Engineer: The target is a TlpA family protein disulfide reductase from Uliginosibacterium, possibly just one domain of it: MTQAGPEQADAALQKLLAREWPDVAGQPQPLARWRGQPLLINFWASWCGPCREEMPQLEAFAQDKARHGVQVLGLAWENPASAAAFLHETQVSYPVLVANGGVREILTALGNPAGGLPFSLLVDAGGRLQAVKLGAFRAGEVARLVAPHAEANGRNLK

The starting minibinder is: SLSFEEFFHIAVELYRRAGASDPMPDAEFDRFRSFPDATDDDREMVDVMEIHLKARRAAREAAAQ

The predicted pose of the binder on its target:
Amino acid sequence: MTQAGPEQADAALQKLLAREWPDVAGQPQPLARWRGQPLLINFWASWCGPCREEMPQLEAFAQDKARHGVQVLGLAWENPASAAAFLHETQVSYPVLVANGGVREILTALGNPAGGLPFSLLVDAGGRLQAVKLGAFRAGEVARLVAPHAEANGRNLK
Amino acid sequence: SLSFEEFFHIAVELYRRAGASDPMPDAEFDRFRSFPDATDDDREMVDVMEIHLKARRAAREAAAQ
Repeated sequence: MTQAGPEQADAALQKLLAREWPDVAGQPQPLARWRGQPLLINFWASWCGPCREEMPQLEAFAQDKARHGVQVLGLAWENPASAAAFLHETQVSYPVLVANGGVREILTALGNPAGGLPFSLLVDAGGRLQAVKLGAFRAGEVARLVAPHAEANGRNLK
Repeated sequence: SLSFEEFFHIAVELYRRAGASDPMPDAEFDRFRSFPDATDDDREMVDVMEIHLKARRAAREAAAQ
């Protein structure tokens, strides 16, 4: 369910993309490190059951990056110690950062005022919002979300 | 004494190991918010977690009836 207009969503996305976010060790990492390619940004938390249930599909999608060109990036909305403990037990190959402040304001502008998890954004290589998904991906839905945008985003990148 | 981060981590681990079927007691969320080193961002995170876990508890209880 989307409640914000396109200008507010774009401004929130640019704010998200311009920030540094800590990794699970607490060290700030600029999200700009992953710009220049399409991104699938996934907000999650280890206490969120549906988030954990979709992670195998996200991991499989991330491992298939050579085919689709999209970088998966996790943003854990919890403290770093909890995220780190979960990820120690549940291996993912994609980068995970911690969403440590101003998160609800950003999610509200992106159409998620309740802060519901999981919540995913598809962002093109130029940093423009392509799609959002509130709620867990069902089987095949990650690929379906990406497919309409892959030709526009990935085929002509330099 | 425990920091917010240490207490949050321990509590979340206990919840996850219980199978995530029962949410934390209501008083636990108030305790999280009351930690001396909890930031406003920490309290916002706790608010969202509380809403999510209570909604799941309510759905489970309705299904059991």

Analyst: Every structure and change in binding I describe is a computed prediction rather than a measurement.

Engineer: If F8Y+D41K+H52E were made in the binder, would binding suffer?

Analyst: Yes, it is predicted to suffer badly, so the starting sequence remains the working design. In that design, Phe8 on the first helix rests against the target's Glu78, Asn79 and Ser82. On the third helix, Asp41 hydrogen-bonds to the target's Gly102 backbone, and His52 meets its Trp47 and Cys48. The variant has no reliable placement, and the blame can't be divided.

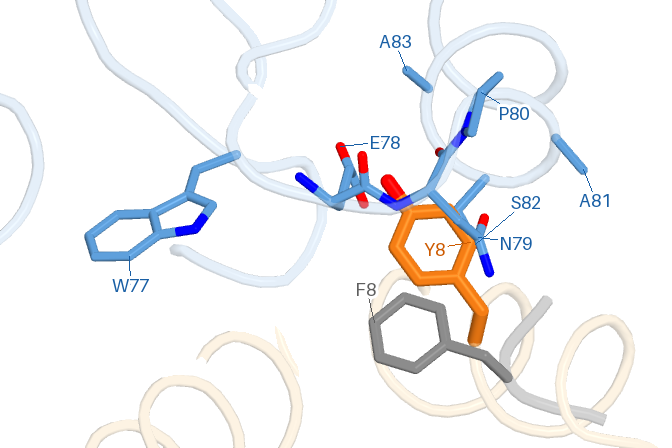
F8Y is overlaid on the earlier pose near the target's Glu78, Asn79 and Ser82, with the old side chain gray, the new one orange and target residues blue. Each close-up shows one of several predicted models, with close polar atoms joined by dashes; the text counts only contacts that most of the models share.

Engineer: What's the effect of R16M+A20I+E44K?

Analyst: Negative, strongly so in the prediction, with no dependable complex. Methionine cannot keep the salt bridge from the binder's Arg16 to the target's Glu89, and replacing Glu44 with lysine puts a positive charge by the target's Arg104. Either could hurt, as could enlarging Ala20, a loop residue that only grazes the target's Arg52.

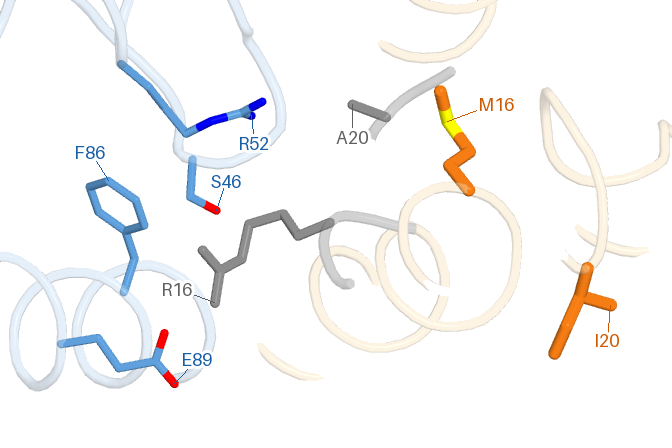
R16M and A20I are overlaid on the earlier pose near the target's Ser46, Arg52, Phe86 and Glu89.

Engineer: In what direction, if any, would F4Y+M45V+M49P move binding?

Analyst: Steeply downward, as modelled, and the binder finds no settled position. Its Phe4 only brushes the target's Asn79, while Met45 lies against the target's Trp77 and Glu78, and Met49 against Trp47. Proline tends to break helices, making M49P a suspect, though it isn't tested alone.

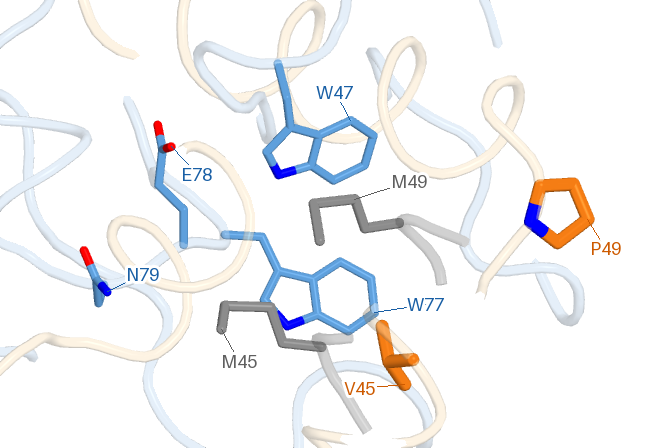
M45V and M49P are overlaid on the earlier pose beside the target's Trp47, Trp77 and Glu78.

Engineer: So if I introduce I51Q, does binding go down?

Analyst: No, predicted binding holds about steady, and the replacement isn't kept. The binder's Ile51, on the third helix, skims the target's Arg104, and glutamine skims Ala114 instead. Such a marginal position apparently tolerates a polar side chain.

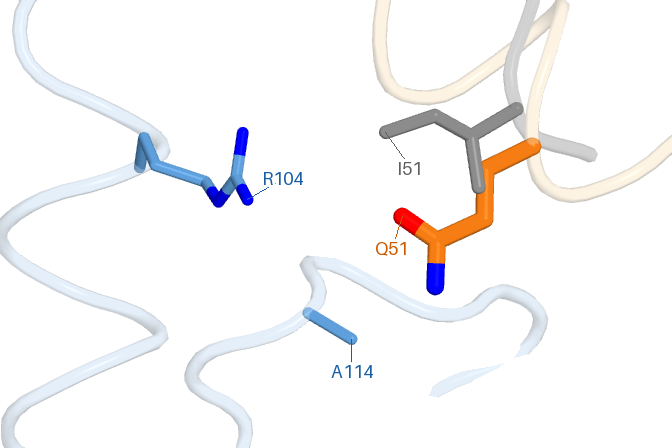
I51Q is shown with the target's Arg104 and Ala114.

Engineer: I'm worried D41M might wreck binding. Should I be?

Analyst: Yes, binding is predicted to worsen sharply, leaving no trustworthy arrangement. The binder's Asp41 sits against the target's Asn100 and Gly101 and hydrogen-bonds to the Gly102 backbone. Methionine is longer and a poor hydrogen-bond partner, so I infer that this loop prefers a short polar group.

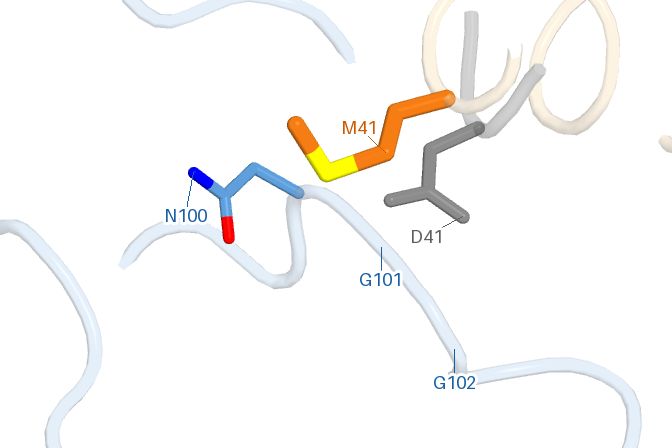
D41M is shown with the target's Asn100, Gly101 and Gly102.

Engineer: Is binding better after V48H, or not?

Analyst: Not better; it is predicted to stay about the same, so valine remains. The binder's Val48 touches the target's Trp77, Arg104 and Gly115. Histidine gives up Arg104, reaches Trp47 and Leu117, and hydrogen-bonds to the Gly115 backbone. The cost of burying a polar ring may offset those gains.

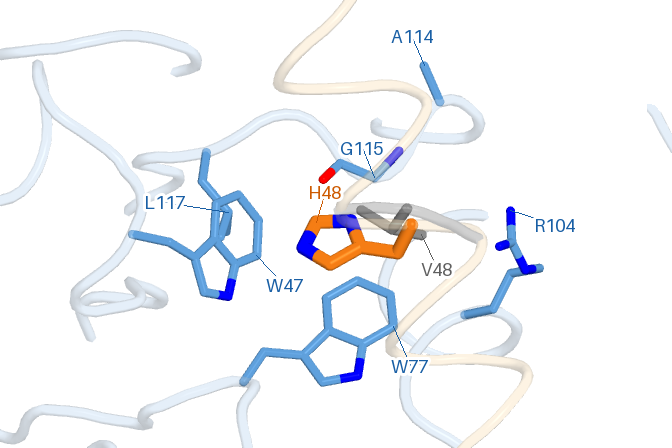
V48H is shown among the target's Trp47, Trp77, Arg104, Gly115 and Leu117.

Engineer: Would binding suffer if F4L were made?

Analyst: Yes, severely in the prediction, which no longer places the binder with any certainty. The binder's Phe4 hardly reaches the target's Asn79, so the contacts don't explain this. Its ring might support the binder's own fold, but that is a guess.

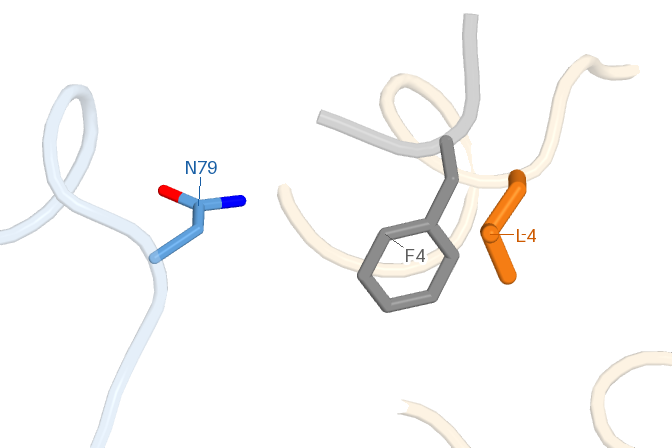
F4L is shown near the target's Asn79.

Engineer: What's the effect of F35K+A55R+R56E?

Analyst: Positive, as predicted, and this variant becomes the working design. The binder's loop position 35 makes no lasting target contact either way, and the new Arg55 just grazes the target's Ala114. Where Arg56 leaned on the target's Pro50, Glu56 hydrogen-bonds to the Gly49 backbone. That spot begins a target helix, where exposed backbone NH groups often welcome a carboxylate, but the gain belongs to the replacements together.

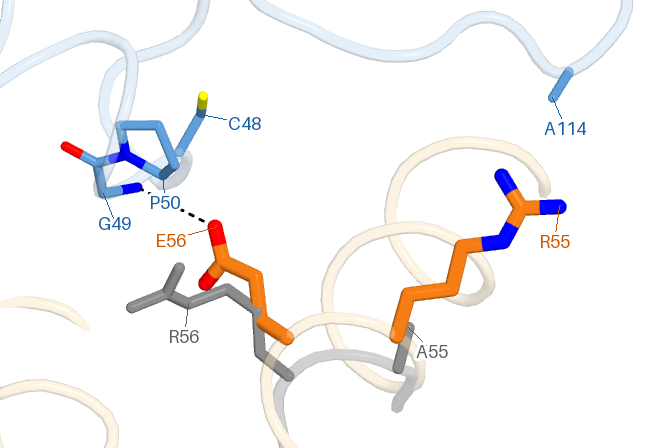
R56E and A55R are shown with the target's Gly49, Pro50 and Ala114.

Engineer: Which way, if any, would M45L move binding?

Analyst: Downward, by the prediction, so it isn't adopted. Leucine meets the target's Trp77 and Glu78 just as the binder's Met45 does. Elsewhere the binder gains hydrogen bonds to Ser82 and Trp77, but its Val48 loses Arg104 and Gly115, and its Phe8 loses Glu78. Leucine's shape may unsettle the surrounding fit.

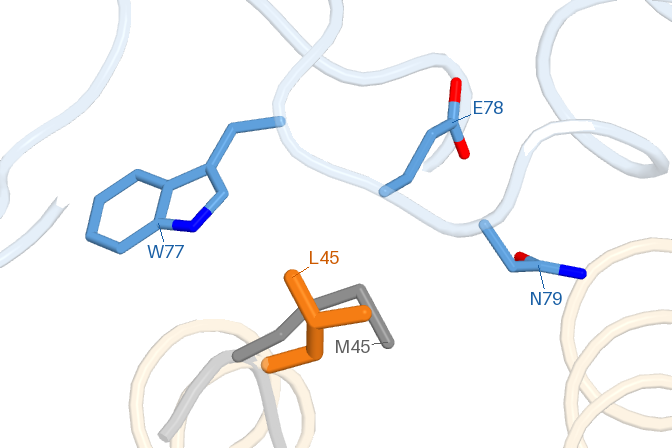
M45L is shown beside the target's Trp77, Glu78 and Asn79.

Engineer: If I introduce I51Y, does binding drop?

Analyst: No, it is expected to hold roughly level, and isoleucine stays. Tyrosine trades a glancing touch on the target's Arg104 for firmer contact with Ala114, and the binder's His52 gains a hydrogen bond to the target's Leu117 backbone. As with glutamine, position 51 seems to have little influence.

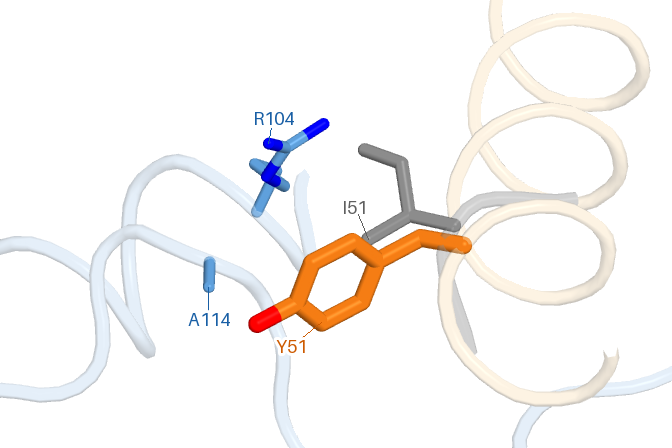
I51Y is shown with the target's Arg104 and Ala114.

Engineer: I'm worried about what H9M+M45N+H52V might do to binding. Should I be?

Analyst: Yes, predicted binding worsens, and the working design stands. On the binder's first helix, Met9 extends histidine's contact with the target's Ala81 to Ser82 and Ala85. However, Asn45 loses the target's Trp77, and Val52 exchanges Cys48 for Gly116. Losing nonpolar contact with Trp77 is a plausible cause, though the effects can't be separated.

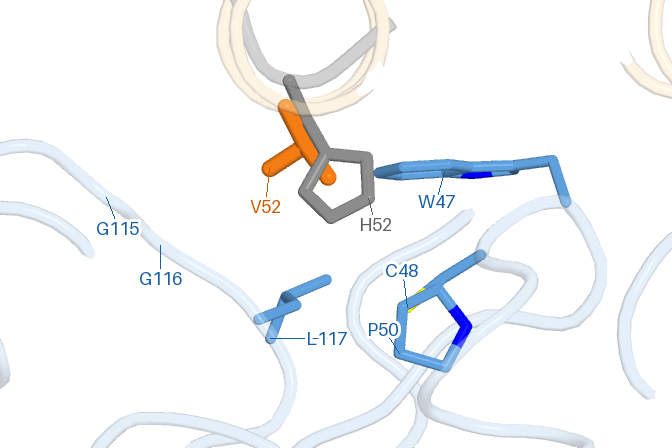
H52V is shown with the target's Trp47, Cys48, Gly116 and Leu117.

Engineer: After D41E+V48A+H52R, is binding better or not?

Analyst: Not. It's predicted to be far worse, with no credible docking. The binder's Glu41 may be too long for the bond to the target's Gly102, Ala48 offers less surface to its Trp77, and Arg52 may crowd its Trp47 and Leu117. Any of these could be responsible.

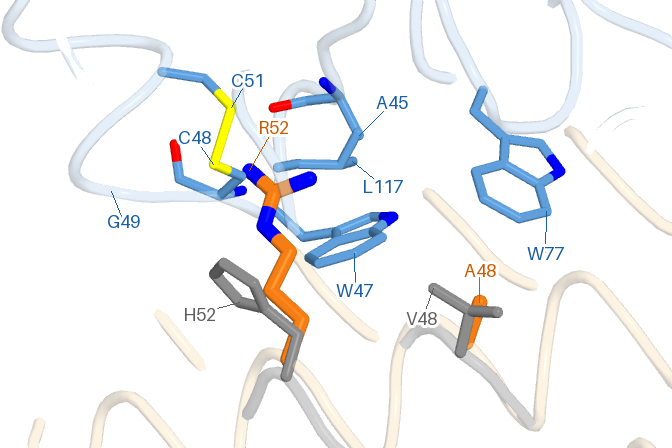
V48A and H52R are overlaid on the earlier pose near the target's Trp47, Cys48, Trp77 and Leu117.

Engineer: If H52N were made, would binding suffer?

Analyst: No, predicted binding actually improves, and Asn52 joins the working design. The binder's His52 lies against the target's Trp47, Cys48 and Leu117. Asparagine swaps Cys48 for Gly116 and hydrogen-bonds to the backbones of Gly115 and Leu117. A compact amide can both donate and accept, which probably suits this loop's exposed backbone. Nearby, the binder's Glu56 gains contact with the target's Pro50.

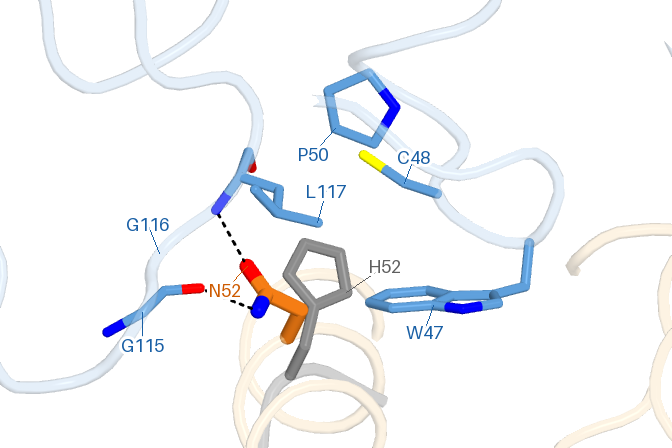
H52N is shown with the target's Trp47, Gly115, Gly116 and Leu117.

Engineer: A verdict on the effect of E56K?

Analyst: Negative, in the prediction, so glutamate stays. The binder's Lys56 still touches the target's Pro50 but loses the hydrogen bond to the Gly49 backbone, and contacts elsewhere reshuffle. This supports the idea that the start of that helix prefers an acceptor to a positive group like lysine or the original arginine.

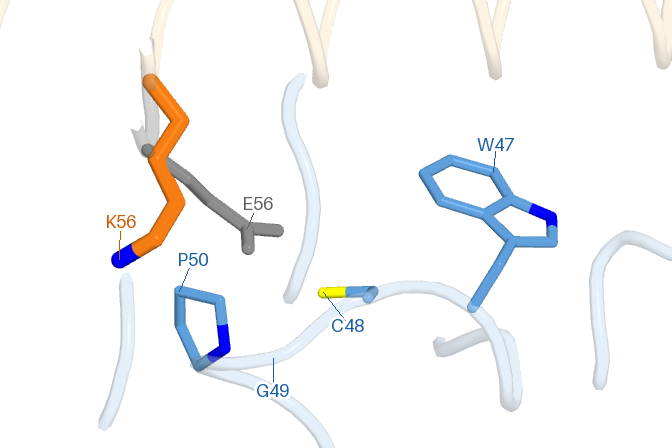
E56K is shown beside the target's Cys48, Gly49 and Pro50.

Engineer: In what direction, if any, would M45I take binding?

Analyst: Upward, as computed, and Ile45 is carried forward. It retains methionine's contacts with the target's Trp77 and Glu78 and adds Asn100. On the binder's first helix, Val12 gains the target's Ser82, Tyr15 gains Trp47, and Glu5 shifts its hydrogen bonding from Asn79 to the Ala81 backbone. Since leucine fared worse, shape seems to matter beyond hydrophobicity.

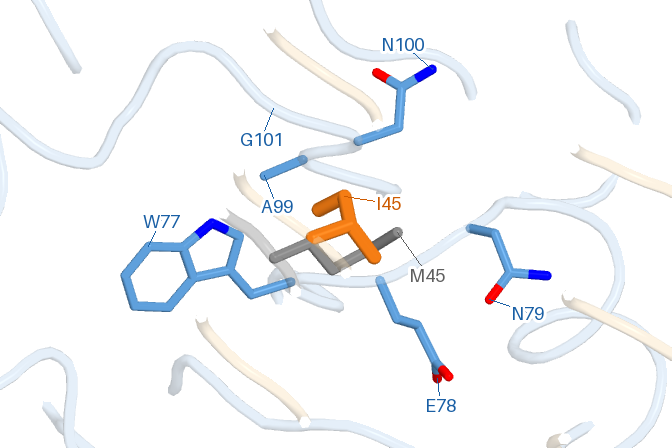
M45I is shown with the target's Trp77, Glu78 and Asn100.

Engineer: So if I put in H9D, does binding go down?

Analyst: Yes, predicted binding drops a long way. Aspartate keeps the hydrogen bond from the binder's His9 to the target's Ser82 but loses contact with Ala81. The binder's Glu5, Val12 and Tyr15 also lose their latest contacts. Histidine's ring may help seat this helix, and added negative charge may be unwelcome near the acidic target residues.

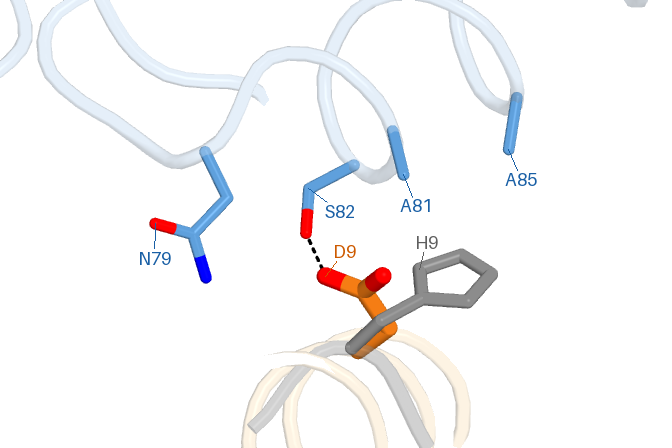
H9D is shown with the target's Asn79, Ala81, Ser82 and Ala85.

Engineer: Should I worry that E13R might wreck binding?

Analyst: It is predicted to worsen binding, yes, so Glu13 stays. This first-helix residue sits near the target's like-charged Glu89, yet arginine only brushes Glu89 and forms no salt bridge. Meanwhile the binder's His9 loses its bond to the target's Ser82, and Tyr15 loses Trp47. Those losses may outweigh any relief from repulsion.

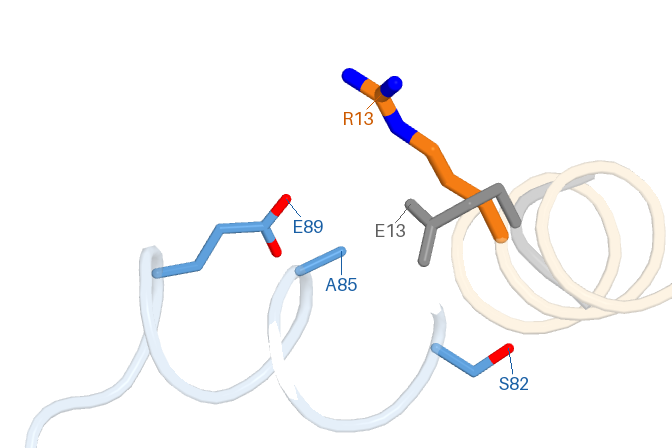
E13R is shown with the target's Ser82, Ala85 and Glu89.

Engineer: Is binding better with E44Q, or not?

Analyst: Not. The prediction is worse, and glutamate is retained. In the working design, the binder's Glu44 hydrogen-bonds to the target's Trp77 and the backbones of Gly102, Val103 and Arg104. Glutamine holds on to Arg104 alone, and a new salt bridge from the binder's Arg17 to the target's Glu89 doesn't compensate. This cluster of donors likely needs a charged carboxylate.

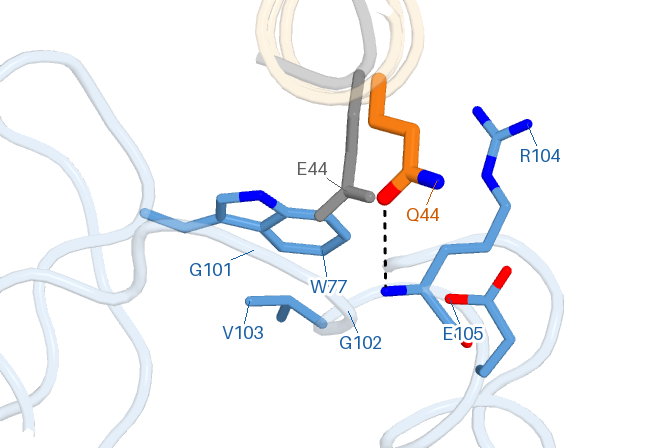
E44Q is shown with the target's Trp77, Gly102, Val103 and Arg104.

Engineer: Would binding suffer with H9N?

Analyst: Yes, it is predicted to suffer, so histidine stays. The binder's Asn9 touches the target's Ala81 and hydrogen-bonds to Asn79 and the Ser82 backbone, yet the binder's Glu5 loses its bond to Ala81 and Val12 loses Ser82. The setback is milder than with aspartate, suggesting that both the ring and the absence of negative charge matter.

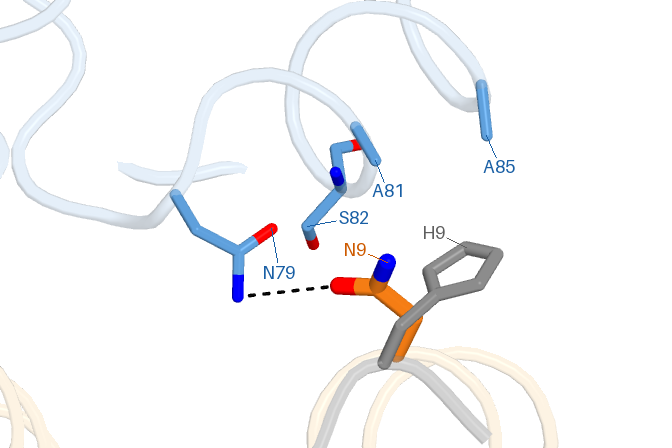
H9N is shown with the target's Asn79, Ala81 and Ser82.

Engineer: Which design comes out best overall?

Analyst: The one carrying F35K+M45I+H52N+A55R+R56E, predicted to bind far better than the start, with a confidently modelled interface: SLSFEEFFHIAVELYRRAGASDPMPDAEFDRFRSKPDATDDDREIVDVMEINLKRERAAREAAAQ

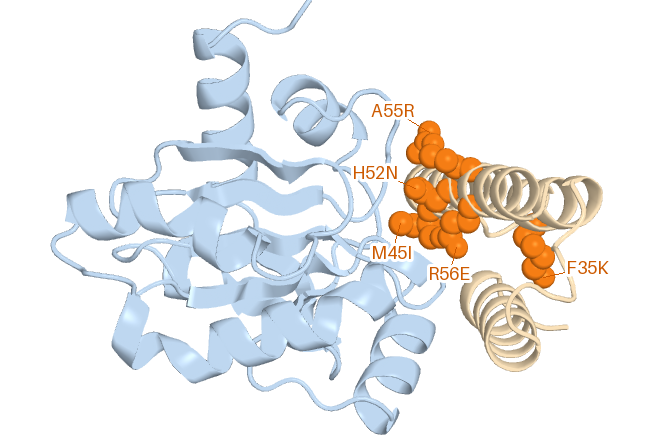
The whole final complex is shown with the target pale blue, the binder pale orange and the side chains that differ from the start as orange spheres.

Engineer: What does this target want from a binder?

Analyst: The predictions favor nonpolar cover for its Trp47 and Trp77, flanked by polar groups that fit its exposed backbone. The binder's Val12, Tyr15, Val48, Met49 and Leu53 gather around Trp47, while isoleucine at 45 suits Trp77 better than methionine or leucine. On the third helix, they favor Asp41 and Glu44 toward the target's Gly102 to Arg104, Asn52 toward Gly115 and Leu117, and Glu56 toward Gly49.

On the first helix, they favor keeping Phe4 and His9. The binder's Arg16 pairs with the target's Glu89, though its contribution isn't isolated. Position 51 is tolerant, and 48 accepts histidine. The predictions argue against removing the carboxylates at 41, 44 and 56, against aspartate or asparagine at 9, and against arginine at 13, however attractive that charge pairing looks.